Designing a nanobody against an archaeal RelE/ParE family toxin

The target is a type II toxin-antitoxin system RelE/ParE family toxin from Archaea.

Target sequence: MTFTVTLASQPRKFIKKLSEPNLARVFKKLDALSSNPLPKGAKIVEGRREKTYRVRAGDIRILYTVFWEEKVVLISIIDRRPTAYR

Starting nanobody, numbered sequentially along the chain: QVQLQESGGGLVAAGGSLRLSCAASGNVDSILITGWYRQAPGKERELVASINVEDVTFYADSVKGRFTISRDNAKNTVYLAMASLKPEDTAVYYCAARVLIPIGPDGWVRNPNPYWGQGTQVTVSS

In silico complex, binder last:
């Protein structure tokens, strides 16, 4: 089963600022979601109106919703946790 | 669709210089990042350098200080300036681009595979 991975505005803006190797790491994770939107390590994010999952690419987290009938994974947030030395 | 055309390869003596060009055509506004990769005989293809739409660059350790990637937006062309060339730099050099494709006012899909050029041979003689 193959899903189309789509990006909302915030993830698009975030990805445009990335360079290698972080961009490749994110894309590899998105490719994996295209094949299996519920991989091992995916976690449910509580308190969201729509069922939202989270996976990580290193220190980058990726939040998404799965539209099973349409075979779409919508990436709603991509961000990085700040380091102690911002 | 995006098409990529490499040029500028050739035979050069060790210590010499070359500049590779990667001209993009088609839906060039969709390009997120352009990279140069190389593949020597019997080896895996490796990333050499990349430049994103905000001019953030990356260089492999093996080429830092010798290679420079740059972009000319007016010509939709990305360059790889290669200096102090070594026989170990001998390879086919490929240009590749990752794109984001709009699917509505606030939605984008990525192409899971990069677009690749056909490659240009760089040979550095002793």
């Amino acid at each position: 089963m193959t899903f189309t991975v789509t990006l909302a505005s915030q993830p698009r803006k975030f990805i445009k600022k990335l360079s290698e190797p972080n961009l490749a790491r994110v894309f590899k994770k998105l490719d994996a979601l295209s094949s299996n939107p519920l991989p091992k390590g995916a976690k449910i994010v509580e308190g969201r109106r729509e069922k939202t999952y989270r996976v990580r690419a290193g220190d980058i987290r990726i939040l998404y919703t799965v539209f099973w009938e349409e075979k779409v994974v919508l990436i709603s947030i991509i961000d990085r946790r700040p380091t102690a030395y911002r | 669709q995006v098409q990529l055309q490499e040029s500028g390869g050739g035979l050069v003596a060790a210590g010499g210089s070359l500049r590779l060009s990667c001209a993009a055509s088609g839906n060039v506004d969709s390009i997120l990042i352009t990279g140069w990769y190389r593949q020597a005989p019997g080896k895996e293809r490796e990333l050499v350098a990349s430049i994103n739409v905000e001019d953030v660059t990356f260089y492999a350790d093996s080429v830092k200080g010798r290679f420079t990637i740059s972009r000319d937006n007016a010509k939709n062309t990305v360059y790889l300036a290669m200096a102090s060339l070594k026989p170990e730099d001998t390879a086919v050099y490929y240009c590749a681009a990752r794109v984001l494709i709009p699917i509505g006012p606030d939605g984008w899909v990525r192409n899971p595979n990069p677009y690749w050029g056909q490659g240009t041979q760089v040979t550095v003689s002793s």

All structures and binding outcomes here are computed predictions, not measurements.

Q: What does Leu100Glu do to the starting nanobody's binding?

A: It sharply weakens predicted binding, so the starting design stays. Leu100, in CDR3, rests against target Leu7, whereas the variant has no reliable pose. A charged carboxylate is probably a poor substitute in this hydrophobic contact.

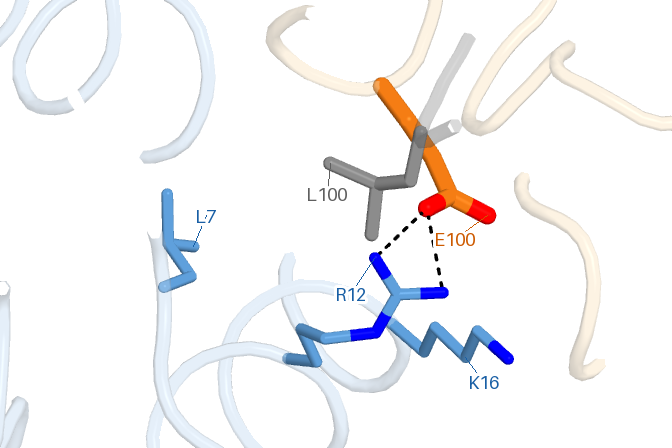
Leu100Glu near target Leu7, Arg12 and Lys16, with the old side chain gray, the new one orange and target residues blue. Throughout, dashed lines are the polar contacts of just the one model drawn; the description keeps to bonds found in a majority of the models.

Q: Is Leu32Val/Ile33His/Pro112Tyr tolerated without loss of affinity?

A: No, much predicted affinity is lost, and the edits are dropped. In CDR1, Leu32 nestles against target Ile15, Lys16, Leu23 and Phe27, and Ile33 meets target Glu20 and Leu23. Pro112, in CDR3, only grazes target Asp31. A shorter valine and a polar histidine may spoil the largely hydrophobic fit, but no dependable pose emerges to show this.

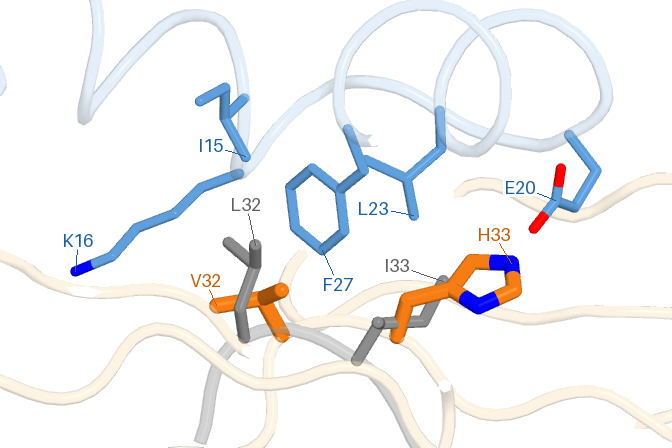
Leu32Val and Ile33His with target Ile15, Lys16, Glu20, Leu23 and Phe27.

Q: Does Phe58Asp enhance affinity over the best design so far?

A: No, predicted affinity is comparable, and Phe58 stays. This CDR2 ring lies against target Glu20 and Pro21. Aspartate keeps only the proline contact, while binder Leu100 picks up target Ile15. The ring appears dispensable at this stage.

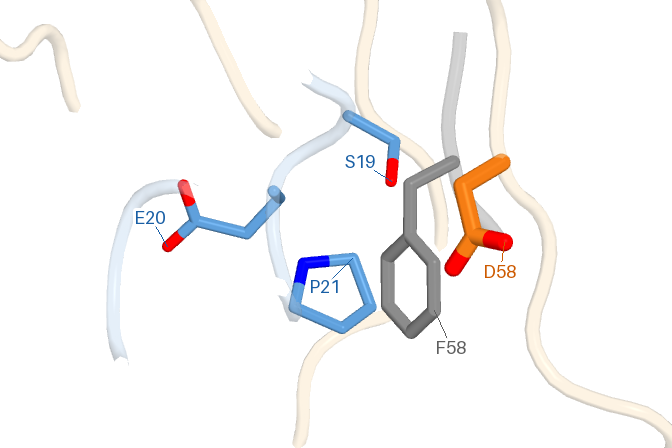
Phe58Asp with target Ser19, Glu20 and Pro21.

Q: What does Asn52Gln/Thr57Gln do to binding?

A: Predicted binding becomes far weaker, and neither edit is kept. In CDR2, Asn52 hydrogen-bonds to the backbone of target Lys16 and Leu18, while Thr57 just brushes target Ser19. The variant cannot be placed with confidence. Glutamine retains asparagine's amide, but its extra length may overshoot those backbone partners.

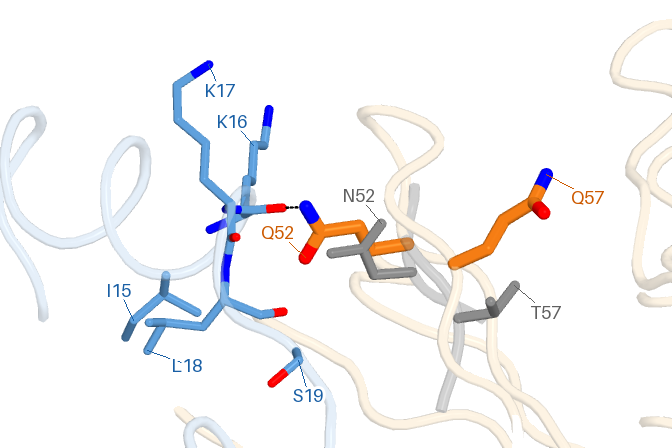
Asn52Gln/Thr57Gln beside target residues Ile15 through Ser19.

Q: Is Asn52Tyr/Val53Ala tolerated without loss of affinity?

A: No, predicted affinity falls steeply, and the starting design stands. No trustworthy pose is found. Tyrosine may be too bulky for Asn52's backbone-bonding site, and alanine offers less surface where Val53 leans on target Lys16. Either could be responsible.

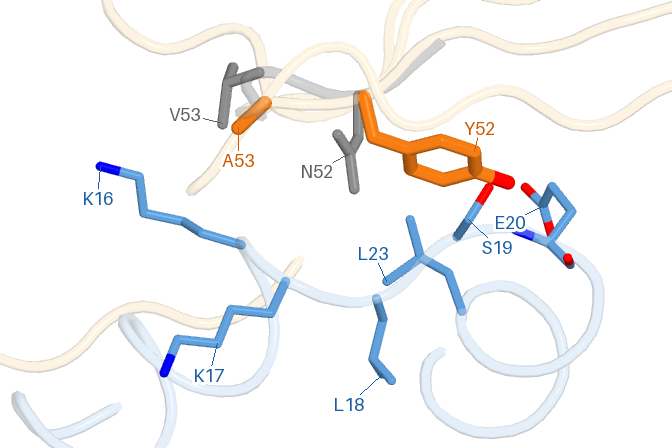
Asn52Tyr/Val53Ala laid onto the earlier design's pose, near target Lys16 through Glu20 and Leu23.

Q: Does Ile33Arg/Asn52Thr enhance affinity over the best design so far?

A: No, predicted affinity is greatly diminished, so both edits are discarded. The pose is again uncertain. Arginine might pair with target Glu20, but it also brings charge to Ile33's hydrophobic contact with target Leu23. Branched threonine may fail to reproduce Asn52's hydrogen bonds.

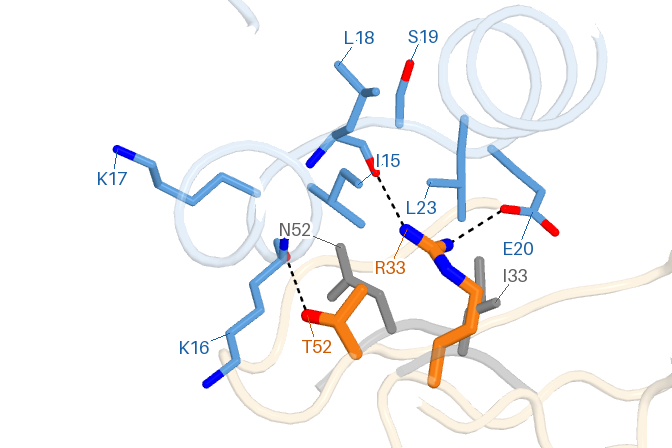
Ile33Arg/Asn52Thr with target Ile15 through Glu20 and Leu23.

Q: What does Ser50His/Asn52Ser/Phe58Asn/Gly107Val do to binding?

A: Nothing notable; predicted binding holds steady, and the edits are not adopted. Ser52 keeps the backbone bond to target Lys16 but not Leu18, so a small polar substitute can serve in this combination. His50 presses on target Glu20, which serine only skimmed, and Asn58 leaves target Pro21 to bond with Glu20's backbone. Val107, in CDR3, reaches target Thr6. Against these gains, binder Leu32 loses target Leu23 and Phe27, and binder Leu100 loses target Leu7, so the changes may cancel.

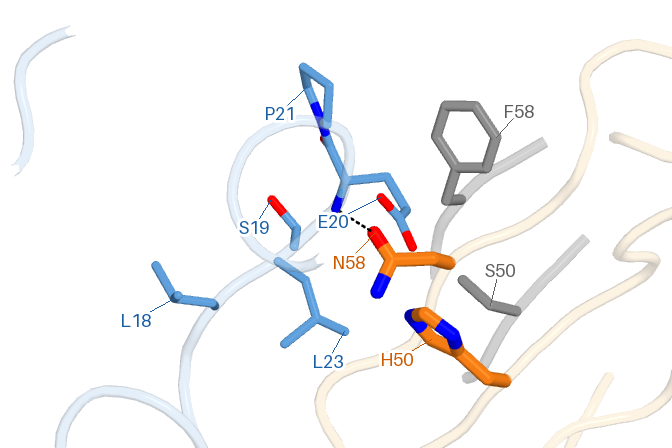
Phe58Asn and Ser50His with target Ser19, Glu20, Pro21 and Leu23.

Q: Is Ile33Val/Phe58Tyr tolerated without loss of affinity?

A: Yes, and predicted affinity even improves, making this the best design so far. Both edits are conservative: Val33 keeps the hydrophobic contact with target Leu23, and Tyr58 keeps a ring against target Pro21. Each loses contact with target Glu20, so the contacts do not explain the gain.

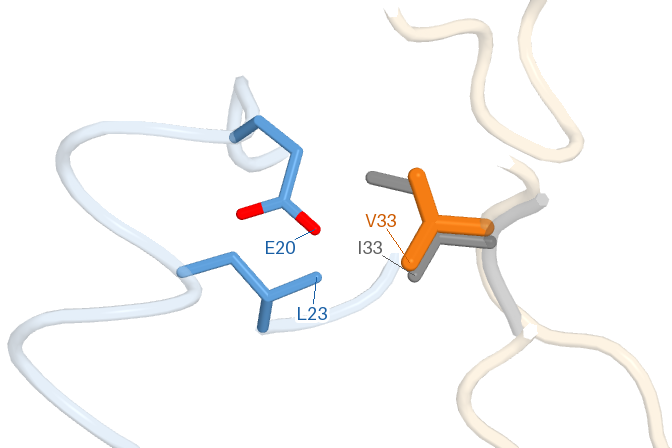
Ile33Val with target Glu20 and Leu23.

Q: Does Glu54Arg/Asp106Asn/Arg110Leu enhance affinity over the best design so far?

A: Yes, predicted affinity is enhanced, and all three edits carry forward. In CDR3, Leu110 gives up arginine's salt bridge to target Asp31 and hydrogen bond to target Leu30. It still lies against both and against target Phe27, and now meets target Val5, bonding backbone to backbone. Leucine plausibly suits this mostly hydrophobic patch. Asn106 also gains a hydrogen bond to target Ser9, while position 54 stays marginal beside target Lys16 and Lys17. No single edit can take the credit.

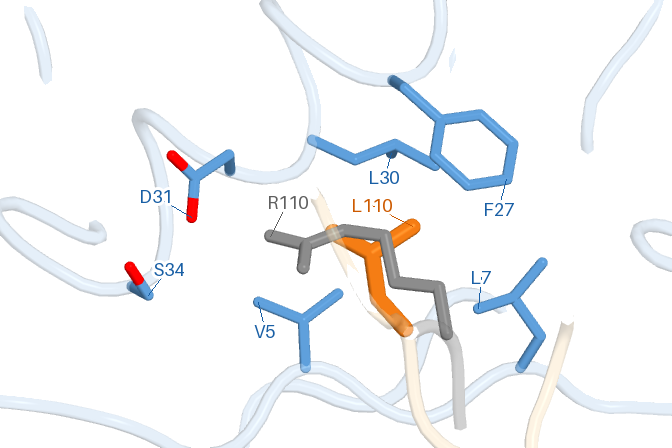
Arg110Leu with target Val5, Leu7, Phe27, Leu30 and Asp31.

Q: What does Val99Thr do to binding?

A: It strengthens predicted binding and joins the best design so far. Both side chains at this CDR3 position only graze target Phe27, and binder Leu32 loses its contact with target Leu23. The contacts offer no explanation, though a hydroxyl might influence the loop's shape.

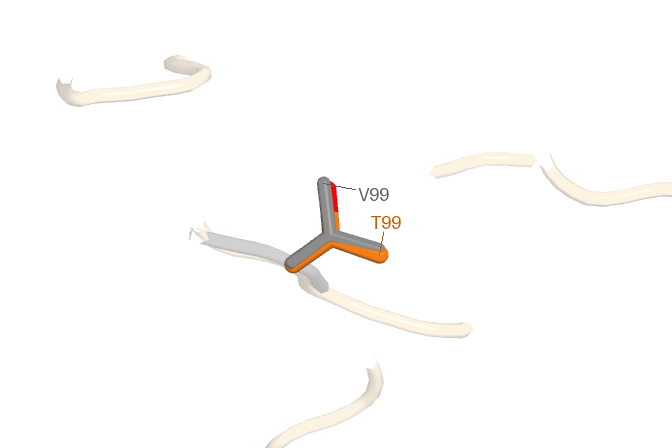
Val99Thr, with no target residue close enough to be drawn.

Q: Is Tyr58Trp/Val109Ile tolerated without loss of affinity?

A: No, the predicted loss is large, and both edits are dropped. Trp58 meets target Glu20 and Pro21, as tyrosine by now does, and Ile109 in CDR3 meets target Thr4, as valine does. Added bulk may strain the fit, but the unchanged partners leave the loss unexplained.

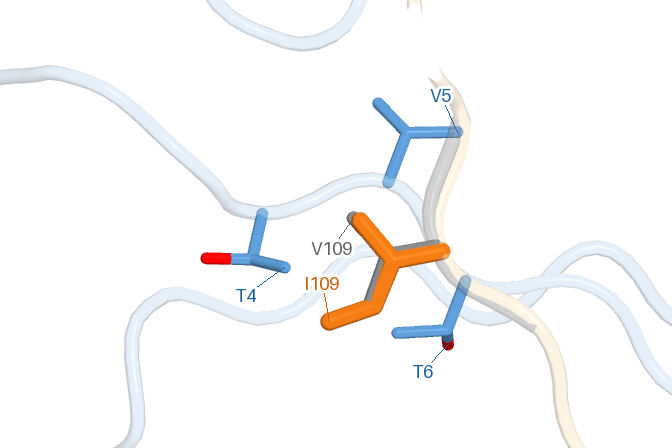
Val109Ile with target Thr4, Val5 and Thr6.

Q: Does Tyr58Ser/Leu110Met enhance affinity over the best design so far?

A: No, predicted affinity is diminished, so Tyr58 and Leu110 stay. Serine trades the ring's packing against target Glu20 and Pro21 for a hydrogen bond to Glu20's backbone. Methionine retains leucine's contacts, although binder Leu100 shifts from target Phe27 to Ile15. Either the missing ring or the more flexible methionine could be costly.

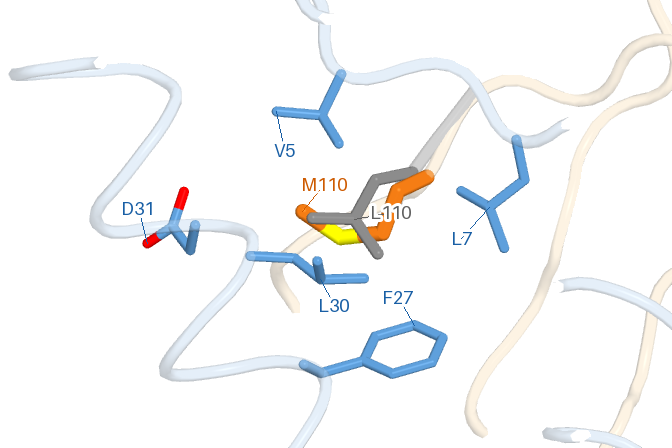
Leu110Met with target Val5, Leu7, Phe27, Leu30 and Asp31.

Q: What does Ser50Thr/Arg54Asp/Tyr58Asp do to binding?

A: It greatly weakens predicted binding and is set aside, with no reliable pose. In the best design so far, Ser50 hydrogen-bonds to target Ser19 and the backbone of target Glu20, and threonine's methyl could crowd that arrangement. The aspartates also make CDR2 more negative near that glutamate. Asp58 alone was neutral in the starting design, however, so it cannot simply be blamed.

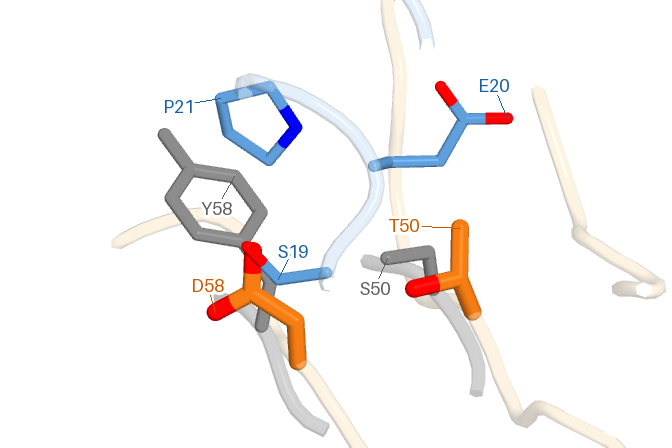
Ser50Thr and Tyr58Asp with target Ser19, Glu20 and Pro21.

Q: Is Ser50Asn/Ile103Val/Leu110Met/Asn111His tolerated without loss of affinity?

A: No, predicted affinity drops, and none of the edits is kept. Asn50 bonds to target Glu20 but loses serine's bonds to that residue's backbone and to target Ser19. Val103 and His111, in CDR3, lose faint contacts with target Thr6 and Phe27, respectively. Met110 again keeps leucine's partners. Binder Val33 and framework Leu47 also lose contacts along target Ser19 through Pro21, suggesting a looser hold there.

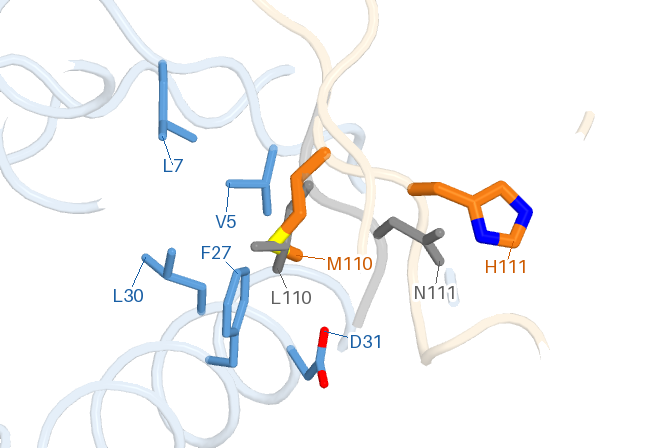
Leu110Met and Asn111His with target Val5, Leu7, Phe27, Leu30 and Asp31.

Q: Does Leu110Tyr enhance affinity over the best design so far?

A: No, predicted affinity is lower, and leucine stays. Tyrosine keeps leucine's contacts and adds a hydrogen bond to target Asp31. However, binder Val33 loses target Ser19 and Glu20, and binder Leu47 loses target Pro21. The larger ring may shift the nanobody enough to outweigh its extra bond.

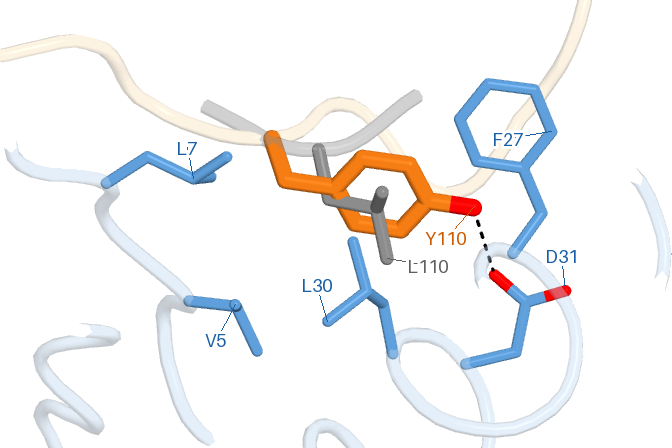
Leu110Tyr with target Val5, Leu7, Phe27, Leu30 and Asp31.

Q: What does Val28Ile/Ile101Asp/Gly104Ser/Gly107Thr do to binding?

A: It strengthens predicted binding, giving a new best design so far. Thr107 rests on target Thr6, where glycine only skimmed target Leu7, and binder Leu110 gains contact with Leu7. Position 28 in CDR1 and positions 101 and 104 in CDR3 have no stable target contact before or after. Replacing glycines may stiffen CDR3 along the target's strand, but the individual contributions are unresolved.

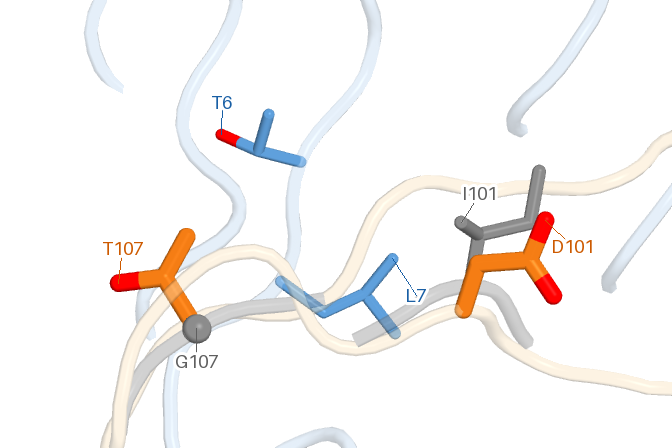
Gly107Thr and Ile101Asp with target Thr6 and Leu7.

Q: Is Leu32Tyr tolerated without loss of affinity?

A: No, predicted affinity falls sharply, and Leu32 is retained. Tyrosine still meets target Ile15, Leu23 and Phe27 and adds Lys16. Yet binder Ser50 loses its bond to target Ser19, binder Val33 loses target Glu20, and binder Leu47 loses target Pro21. The ring may be too large, prying the neighboring surfaces apart.

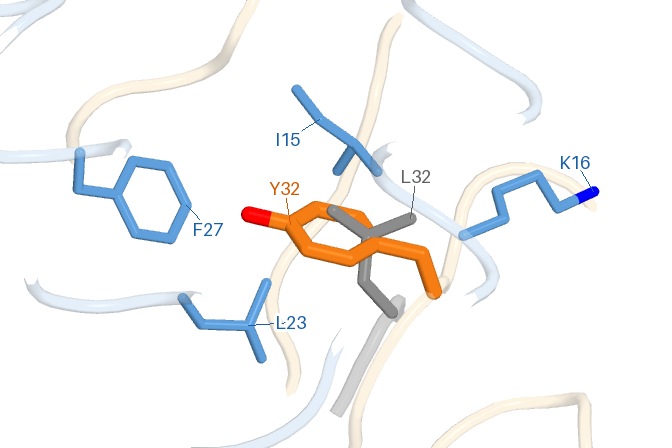
Leu32Tyr with target Ile15, Lys16, Leu23 and Phe27.

The overall best design carries Val28Ile/Ile33Val/Glu54Arg/Phe58Tyr/Val99Thr/Ile101Asp/Gly104Ser/Asp106Asn/Gly107Thr/Arg110Leu. It has a confidently modelled interface and is predicted to bind far better than the start.

Final sequence: QVQLQESGGGLVAAGGSLRLSCAASGNIDSILVTGWYRQAPGKERELVASINVRDVTYYADSVKGRFTISRDNAKNTVYLAMASLKPEDTAVYYCAARTLDPISPNTWVLNPNPYWGQGTQVTVSS

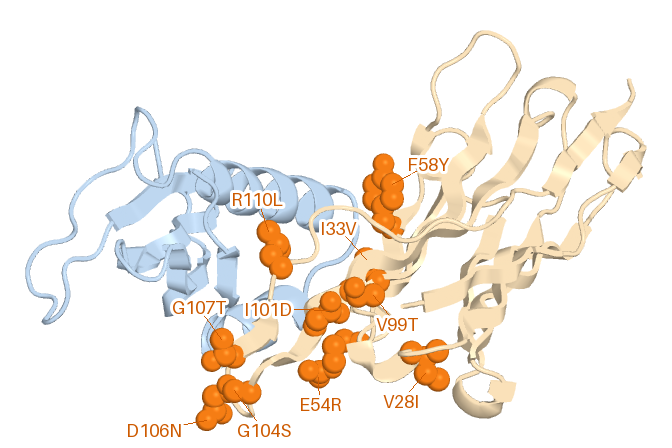
The whole final complex, with the target pale blue, the binder pale orange and side chains that differ from the start as orange spheres.

For this target, the predictions favor medium-sized hydrophobic side chains on the patch formed by its Val5, Leu7, Ile15, Leu23, Phe27 and Leu30, supplied by binder Leu32, Val33, Leu100 and Leu110. Along the target's strand, binder Trp108 and Leu110 bond backbone to backbone, supported by compact Thr107 and Val109.

Around target Lys16 through Pro21, the predictions favor small polar residues at binder positions 50 and 52, with serine and asparagine bonding to the target's backbone. Binder Tyr58 and Leu47 cover target Glu20 and Pro21, and binder Arg98 forms a salt bridge with that glutamate.

The predictions disfavor glutamate at binder position 100 and tyrosine at 32 or 110. On the weaker evidence of combined edits, they also disfavor polar or charged residues at 33 and longer ones at 52. An added contact is not enough when contacts elsewhere are lost.